# Designing a minibinder for a Blautia wexlerae leucine-rich repeat protein

A tryptophan offers its broad indole ring from a loop of our target, a leucine-rich repeat domain-containing protein from Blautia wexlerae. Around it lie more aromatic rings and a mix of acidic and basic side chains. Facing this surface is an 84-residue minibinder.

Target sequence: MCQIGKEAFSDCTTLSSIYIPQYISTISKGMLRNAHKLSETLFSNESRLLKIQADAFSECSALREISFPDSVQEIGNGSFYKCKNLSEVHFPENLKVISNQAFYSCGLTSLELPDSLEILDESAFFKCNNLITVTLPPNVRYIGKWVFHGCNRLQYLEIRHDPEYIGEWIINRAATIRCYKGSKADRYCQESGFKVEYL

Starting binder: MKKELKFKYDGSDIIYDIEKKELTLSKPMSDLEIAIQIEDIVFELGDDGAEEVYKKVGIKVFTDEDIDEGVRELGEEKEREEKQ

This is the structural model for those sequences.
Amino acid sequence: MCQIGKEAFSDCTTLSSIYIPQYISTISKGMLRNAHKLSETLFSNESRLLKIQADAFSECSALREISFPDSVQEIGNGSFYKCKNLSEVHFPENLKVISNQAFYSCGLTSLELPDSLEILDESAFFKCNNLITVTLPPNVRYIGKWVFHGCNRLQYLEIRHDPEYIGEWIINRAATIRCYKGSKADRYCQESGFKVEYL
Amino acid sequence: MKKELKFKYDGSDIIYDIEKKELTLSKPMSDLEIAIQIEDIVFELGDDGAEEVYKKVGIKVFTDEDIDEGVRELGEEKEREEKQ
């Protein structure tokens, strides 16, 4: 069996742990939506998992941490939407895309994004209220609108490179973007009225 | 309190004049878009201040759930467009 059907464990009120075997390449849309007792997700050491599809872990309120196998390249739309107790994520080193609202309203206390990451899509970390500082990795070329909006404790977003696109309102007005003078992020701050601190 | 709350959305200024209790937009915005934009201001003011800001700007009160649902629908619409 190469995949499990869409929403296979959706609303499962008793599931506390799941093991994803080696040959699963995709966690299907909504597979674990509202699995509110799910606290442990285990992956094969030989995992071939490439993609987490939309809403796969949406509202898994008991999930406190997840460590993705390095094979994962895409974390799909809203896949951890409102995982409010998810405080620790170990991102896969080959990750390319964090899609729309992937970690919307999560409890993340820190954010260590891999150098492989290219796309932070719209609202990906909206309302992650426990983030204090974030440094973007050097290959992010697309920063979607509202990506860190609603992060009410975020003090600094550090951007050391020139992304191709920076969307509207990527942080709260109270937060500060740290960047190089004359950079694309500097121009963004000047045009949009965000606070800037030069590296 | 500031006399004026200013921020930008999609290249446009949103200005709330505290003394005149007026909202000024440089371009049309939906009520949801306005609510998203002022959310950090609403957070800074607390529960009592939040209702007053919504009342002054002339839109309904948006609960956290209203914002969550609205942003979610915007993301779903974008996903459908990308798959065409």
């Amino acid at each position: 069996m190469c995949q499990i059907g869409k929403e296979a464990f959706s609303d499962c009120t008793t599931l506390s742990s799941i093991y994803i075997p080696q040959y699963i390449s995709t966690i299907s849309k909504g597979m674990l939506r509202n699995a509110h007792k799910l606290s442990e997700t285990l992956f094969s050491n030989e995992s071939r998992l490439l993609k987490i599809q939309a809403d796969a872990f949406s509202e898994c309120s008991a999930l406190r941490e997840i460590s993705f196998p390095d094979s994962v390249q895409e974390i799909g739309n809203g896949s951890f939407y409102k995982c409010k107790n998810l405080s620790e994520v170990h991102f896969p080193e080959n990750l390319k895309v964090i899609s729309n609202q992937a970690f919307y309203s999560c409890g993340l206390t820190s954010l260590e994004l891999p150098d492989s990451l290219e796309i932070l899509d719209e609202s990906a970390f909206f309302k992650c209220n426990n983030l204090i500082t974030v440094t973007l990795p050097p290959n992010v070329r697309y920063i979607g609108k509202w990506v860190f909006h609603g992060c009410n404790r975020l003090q600094y977003l550090e951007i050391r490179h020139d992304p191709e696109y920076i969307g509207e309102w990527i942080i709260n007005r109270a937060a500060t973007i740290r960047c190089y003078k004359g950079s694309k992020a500097d121009r963004y701050c000047q045009e949009s009225g965000f606070k800037v601190e030069y590296l | 309190m500031k006399k004026e709350l200013k921020f930008k959305y999609d290249g446009s200024d949103i200005i709330y004049d505290i003394e005149k209790k007026e909202l000024t937009l440089s371009k049309p915005m939906s009520d949801l878009e306005i609510a998203i934009q002022i959310e950090d201001i609403v957070f800074e003011l607390g529960d009592d201040g939040a209702e007053e800001v919504y009342k002054k700007v002339g839109i309904k009160v948006f609960t956290d759930e209203d914002i969550d649902e609205g942003v979610r629908e915007l993301g779903e619409e974008k996903e459908r467009e990308e798959k065409q």

That tryptophan is the target's Trp169, and the binder meets it with strand 1 and helix 1. The binder's helix 3 lies across target Tyr81, Tyr104 and Phe126. Every structure and binding effect here is computed rather than measured. Each round makes substitutions in the working design, meaning the best binder so far.

Round 1. How is binding affected by F43S and D64W? Prediction: negatively. In the starting binder, Phe43 on helix 1 rests against target Asn152, and Asp64 on helix 3 forms a salt bridge with target Lys127. Serine offers little packing surface and tryptophan has no charge, so either could be costly. The variant has no reliable modelled pose, and the starting design stays.

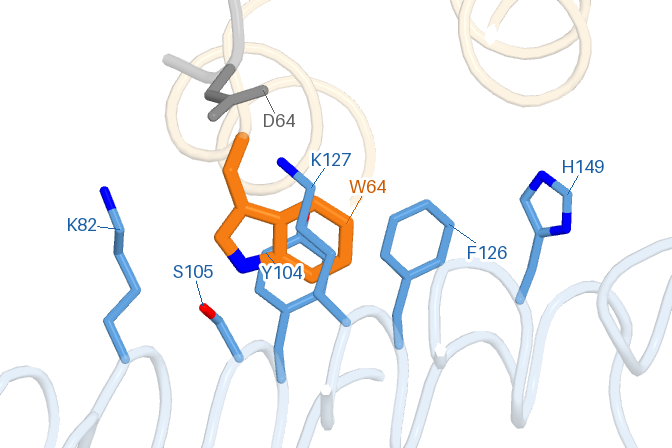
D64W overlaid on the earlier design's pose, with the old side chain in gray, the new one in orange and target residues, including Phe126 and Lys127, in blue. These views use one predicted model apiece and draw its polar contacts as dashes; the text goes by what most predictions agree on, which may be fewer bonds.

Round 2. Do D10E and K78I make this a better or a worse binder? Prediction: a worse binder. The binder's loop residue Asp10 has a backbone hydrogen bond to target Glu168, while Lys78 on helix 3 pairs with target Asp121 and Glu122. The new contacts are uncertain, but isoleucine would leave that acidic patch without its positive partner.

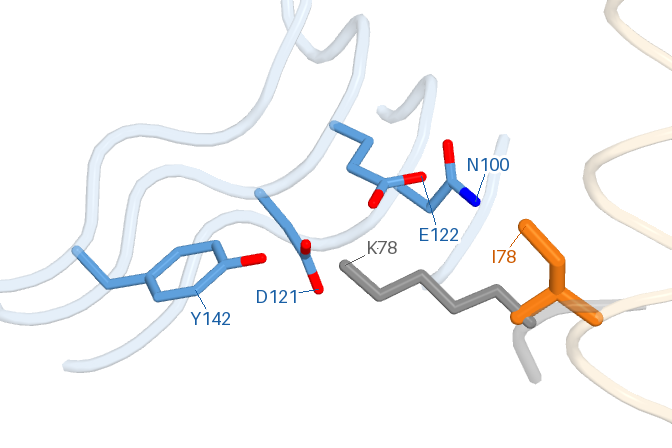
K78I beside target Asn100, Asp121, Glu122 and Tyr142.

Round 3. Which direction does affinity move with K8N and Q37I? Prediction: upward, by a large margin. Binder position 8, on strand 1, only grazes the target before and after. Position 37, on helix 1, still lies against target Trp169, and a nonpolar isoleucine plausibly suits the indole better than glutamine's amide. The binder's Tyr9 also gains packing against target Glu168 and Trp169, although its Asp64 loses the salt bridge to target Lys127. Both substitutions enter the working design.

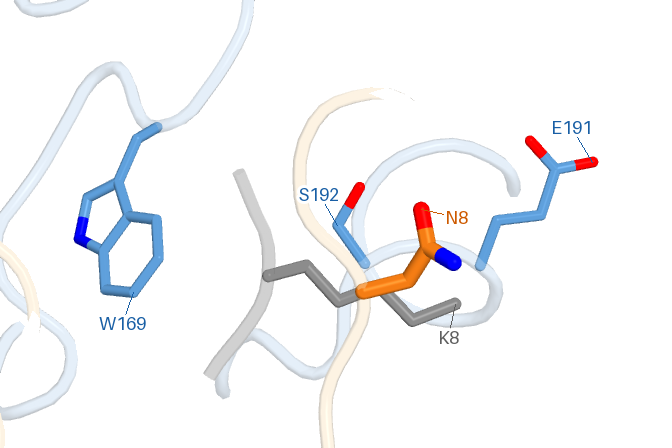
K8N near target Trp169, Glu191 and Ser192.

Round 4. Any binding benefit from N8K and L25F? Prediction: no benefit, no harm. The restored lysine only brushes the target, and binder position 25 on strand 3 makes no lasting contact as either residue. This suggests that Ile37 drove the previous gain. The working design keeps Asn8 and Leu25.

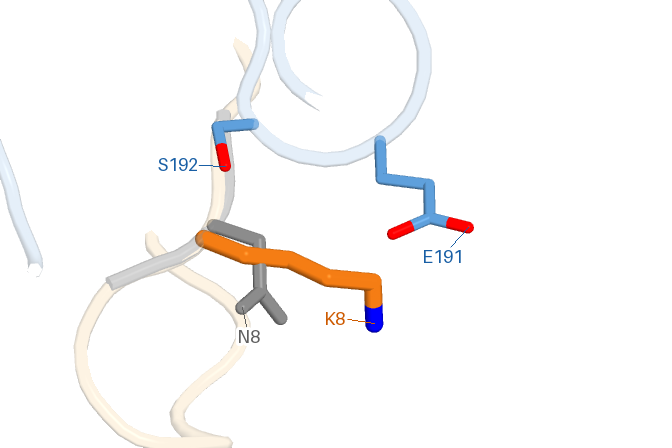
N8K near target Glu191 and Ser192.

Round 5. True or false: E44V, D68G and R72E would cost the binder some binding. Prediction: true, a great deal is lost. All three binder residues form salt bridges: Glu44 on helix 1 with target Arg173, Asp68 on helix 3 with target Lys82 and Lys127, and nearby Arg72 with target Asp55. Removing two charges and reversing the third probably explains why no dependable pose emerges.

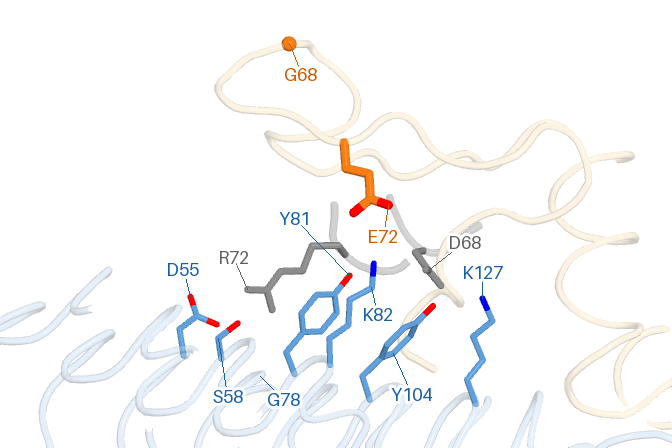
D68G and R72E overlaid on the earlier pose, with target Asp55, Tyr81, Lys82 and Lys127.

Round 6. How do F7Q, E44H and R72Y affect binding? Prediction: very negatively. The binder's Phe7, on strand 1, lies against target Trp169 and Arg173, where glutamine would offer less nonpolar surface. Histidine and tyrosine are unlikely to replace the salt bridges of binder Glu44 and Arg72. The variant's placement is unresolved, and the blame cannot be divided.

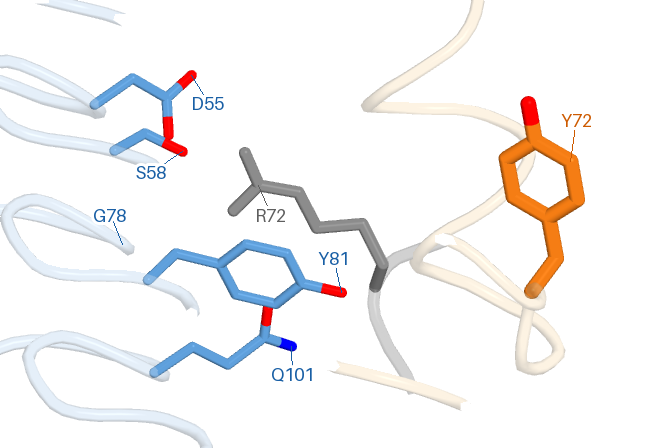
R72Y overlaid on the earlier pose, near target Asp55 and Tyr81.

Round 7. Is the binder better or worse with D68E, L74A and K83R? Prediction: far worse. All three sit on helix 3. Binder Asp68 hydrogen-bonds to target Tyr104 alongside its salt bridges, an arrangement that the longer glutamate may not fit. Alanine would shorten the reach of binder Leu74 toward target Trp146, while binder Lys83 has no stable contact to lose. Without a trustworthy pose, these remain inferences.

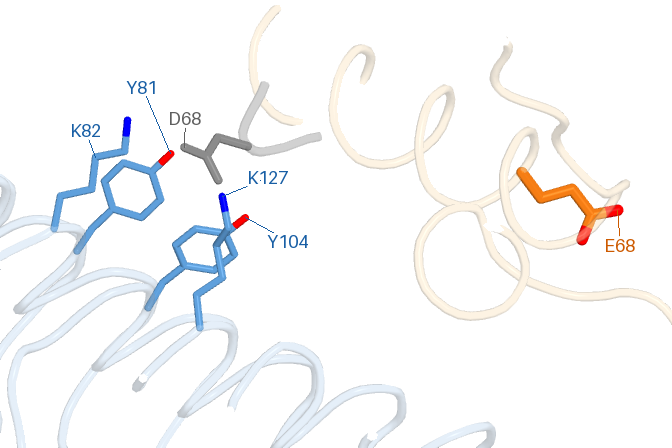
D68E overlaid on the earlier pose, among target Tyr81, Lys82, Tyr104 and Lys127.

Round 8. Which way does affinity move with D68G, V71P and R72K? Prediction: steeply downward. The binder's Val71 nestles among target Tyr104, Phe126 and Trp146. Proline and glycine could both destabilize helix 3, and glycine also removes the Asp68 carboxylate. Lysine preserves the charge at position 72, yet the variant finds no convincing position on the target.

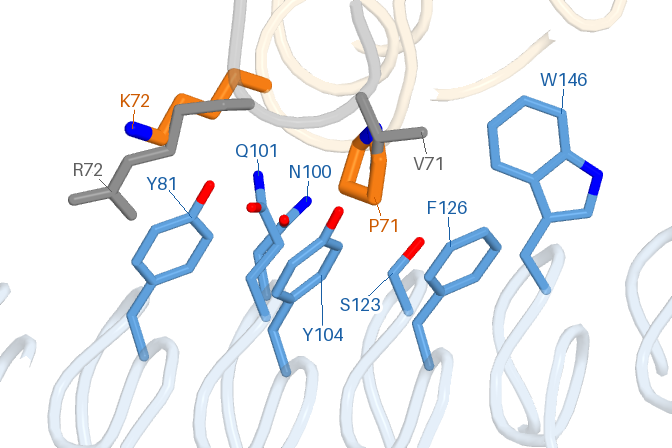
V71P and R72K with target Tyr81, Gln101, Tyr104, Phe126 and Trp146.

Round 9. Does binding benefit from L32T, D68N and R72F? Prediction: no, they are a serious liability. Binder Leu32 on helix 1 only skims target Trp146, so suspicion falls on helix 3. Asparagine keeps roughly the shape of Asp68, and phenylalanine might still lie against target Tyr81 as binder Arg72 does, but neither can form a salt bridge. The modelled complex is too uncertain to confirm this.

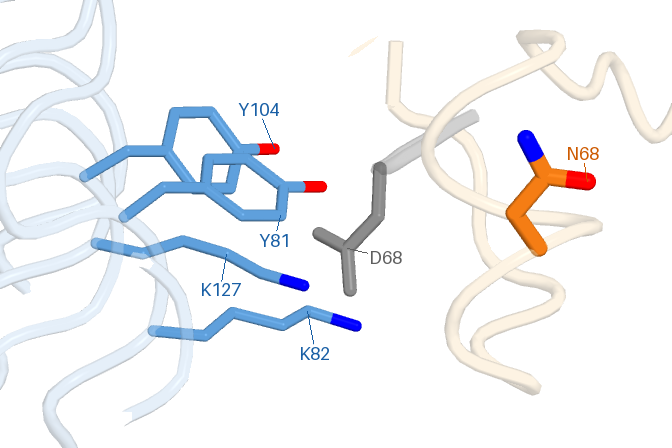
D68N overlaid on the earlier pose, facing target Lys82, Tyr104 and Lys127.

Round 10. True or false: D10S and R72L would weaken binding. Prediction: true, and severely. Serine could in principle keep the binder loop's backbone hydrogen bond to target Glu168, whereas leucine cannot pair with target Asp55. That makes R72L the likelier cause, though there is no reliable pose to inspect.

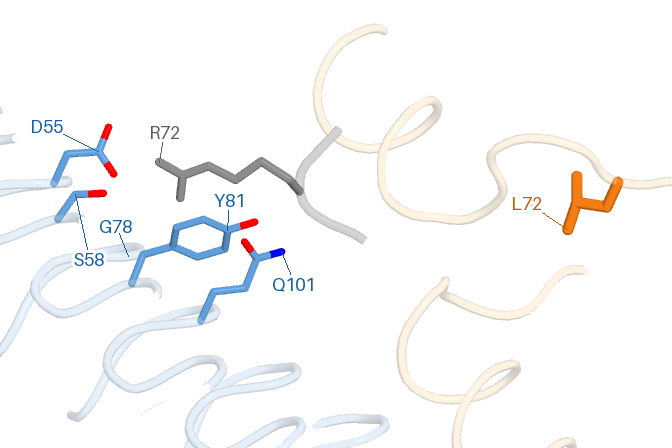
R72L overlaid on the earlier pose, beside target Asp55 and Tyr81.

Round 11. What happens to binding with K21G, I36E and D40I? Prediction: it suffers badly. Binder Lys21 on strand 3 has no steady partner on the target. On helix 1, Ile36 presses against target Trp146 and His149, and Asp40 hydrogen-bonds to target Trp169 and the backbone of target Arg173. No clear pose results, plausibly because a packing position becomes charged while a hydrogen-bonding one becomes nonpolar.

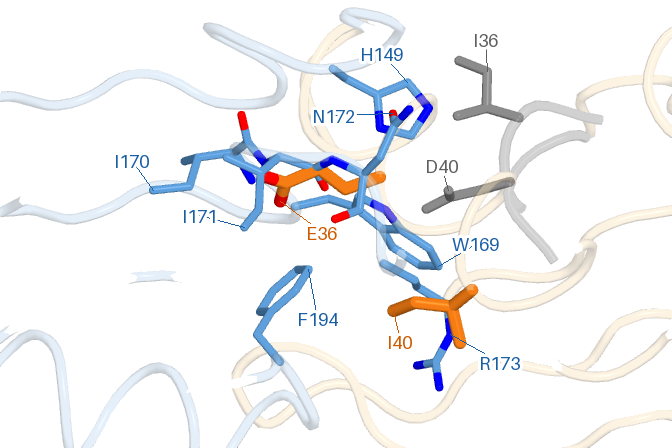
D40I and I36E overlaid on the earlier pose, with target His149, Trp169, Asn172 and Arg173.

Round 12. Would F7D, D10K and K78H give a better or a worse binder? Prediction: a much worse one. Binder Asp7 gains a salt bridge to target Arg173 but lacks phenylalanine's contact with target Trp169. Binder Lys10 keeps the backbone hydrogen bond while bringing positive charge close to target Lys145. Binder His78 hydrogen-bonds to target Asp121, but lysine's salt bridges are gone. The new polar contacts apparently fail to cover these costs.

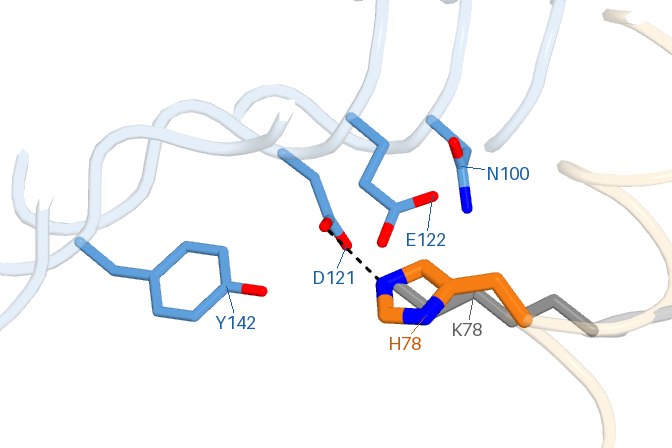
K78H beside target Asn100, Asp121 and Glu122.

Round 13. Where does affinity go with L5I, D10M and I37F? Prediction: downward. Binder position 5, on strand 1, loses a faint touch on target Arg173, while Met10 keeps the backbone hydrogen bond and leans on target Lys145 and Glu168. Binder Phe37 still meets target Trp169, but Phe43 loses contact with target Ala174. A ring at position 37 may be too bulky, though the contacts give no clear explanation.

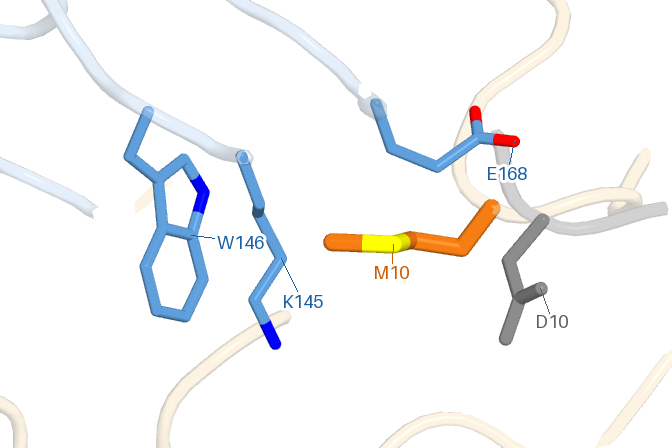
D10M near target Lys145, Trp146 and Glu168.

Round 14. Is there a binding benefit from N8K, K21R and I37L? Prediction: yes, a benefit. Binder position 8 remains marginal and Arg21 makes no lasting contact, while Leu37 takes over the packing against target Trp169. Elsewhere on helix 1, Glu33 gains a salt bridge to target Lys145 and contact with target Trp146. Leucine's different branching may seat the helix better, but its effect is not isolated. All three substitutions pass into the working design.

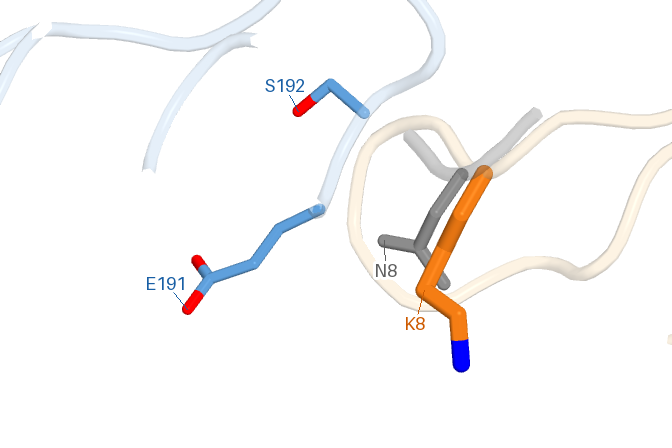
N8K alongside target Glu191 and Ser192.

Round 15. True or false: D10K and R72N would take away some binding. Prediction: true, much of it is lost. Asparagine is short and neutral, a poor stand-in for binder Arg72 against target Asp55 and Tyr81. The loop lysine may again approach target Lys145, although this variant cannot be placed with confidence.

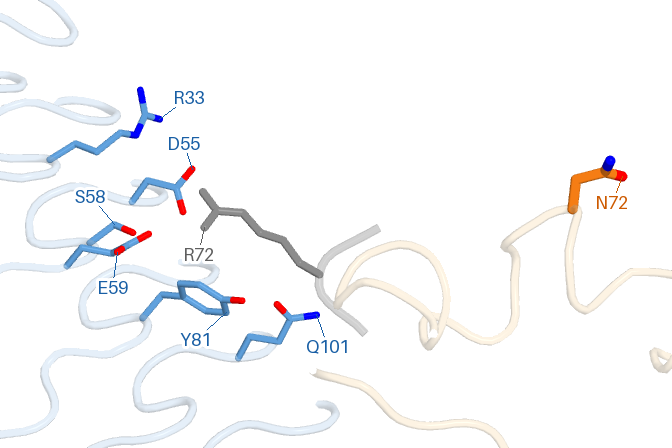
R72N overlaid on the earlier pose, near target Arg33, Asp55 and Tyr81.

Round 16. How does binding respond to F43G and K78S? Prediction: negatively. Glycine gives up the packing of binder Phe43 against target Asn152 and Ala174. Binder Ser78 merely brushes target Asn100, abandoning the salt bridges to target Asp121 and Glu122. Either loss, or both, could account for the decline.

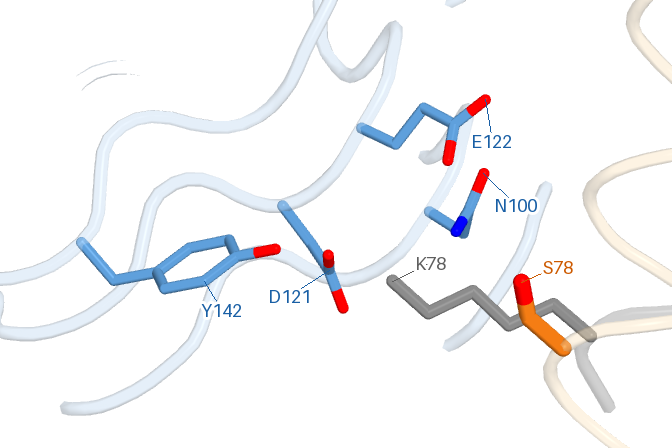
K78S with target Asn100, Asp121, Glu122 and Tyr142.

Round 17. Do I36L and I67D leave us with a better or a worse binder? Prediction: a far worse binder. Binder Ile67 on helix 3 rests on target Phe126, where a charged aspartate would probably be costly to bury. Leucine at binder position 36 is a milder change, but could alter the fit against target Trp146 and His149. The new pose is unreliable, and neither substitution is kept.

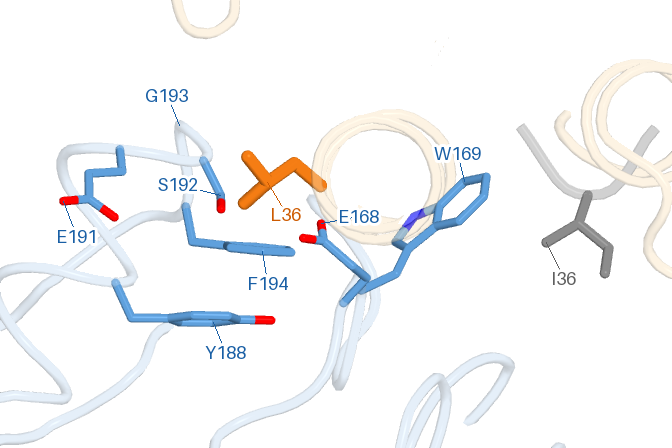
I36L overlaid on the earlier pose, with target Glu168, Trp169 and Phe194.

The best design overall comes from round 14. It has a confidently modelled interface and is predicted to bind far better than the start. Because position 8 returns to lysine, its only net substitutions are K21R and Q37L.

Final binder: MKKELKFKYDGSDIIYDIEKRELTLSKPMSDLEIAILIEDIVFELGDDGAEEVYKKVGIKVFTDEDIDEGVRELGEEKEREEKQ

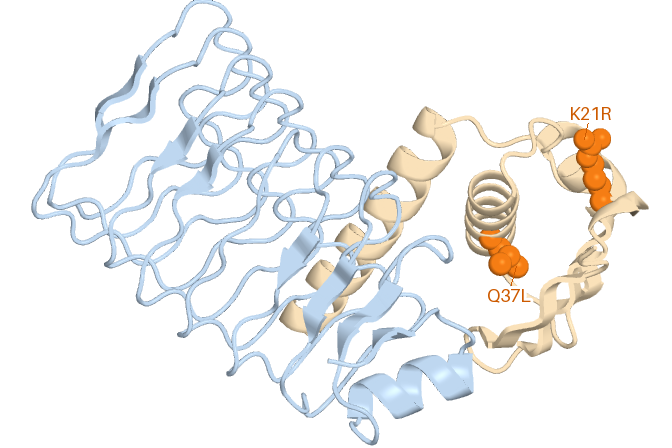
The whole final complex, with the target in pale blue, the binder in pale orange and the side chains that differ from the start as orange spheres.

So what does this target want? The predictions favor an aliphatic side chain at binder position 37, against target Trp169: leucine in the best design, with isoleucine also faring well. They favor keeping nonpolar binder residues at Ile36, Ile67, Val71 and Leu74, over the aromatic surface around target Phe126 and Trp146, along with the rings of binder Phe7 and Phe43. Since substitutions always arrive in groups, each of these preferences is an inference.

Around that packing, the predictions favor matched charges. On helix 3, binder Asp68 faces target Lys82 and Lys127, Arg72 faces target Asp55, and Lys78 faces target Asp121 and Glu122. On helix 1, Glu33 and Glu44 pair with target Lys145 and Arg173 respectively, while binder Asp40 supplies hydrogen bonds. Every variant altering Asp68 or Arg72 is predicted to bind far worse, even where the replacement keeps its charge. The things to avoid, on this evidence, are stripping those salt bridges, putting acids at nonpolar contacts, placing lysine at binder position 10, and introducing glycine or proline into the contacting helices.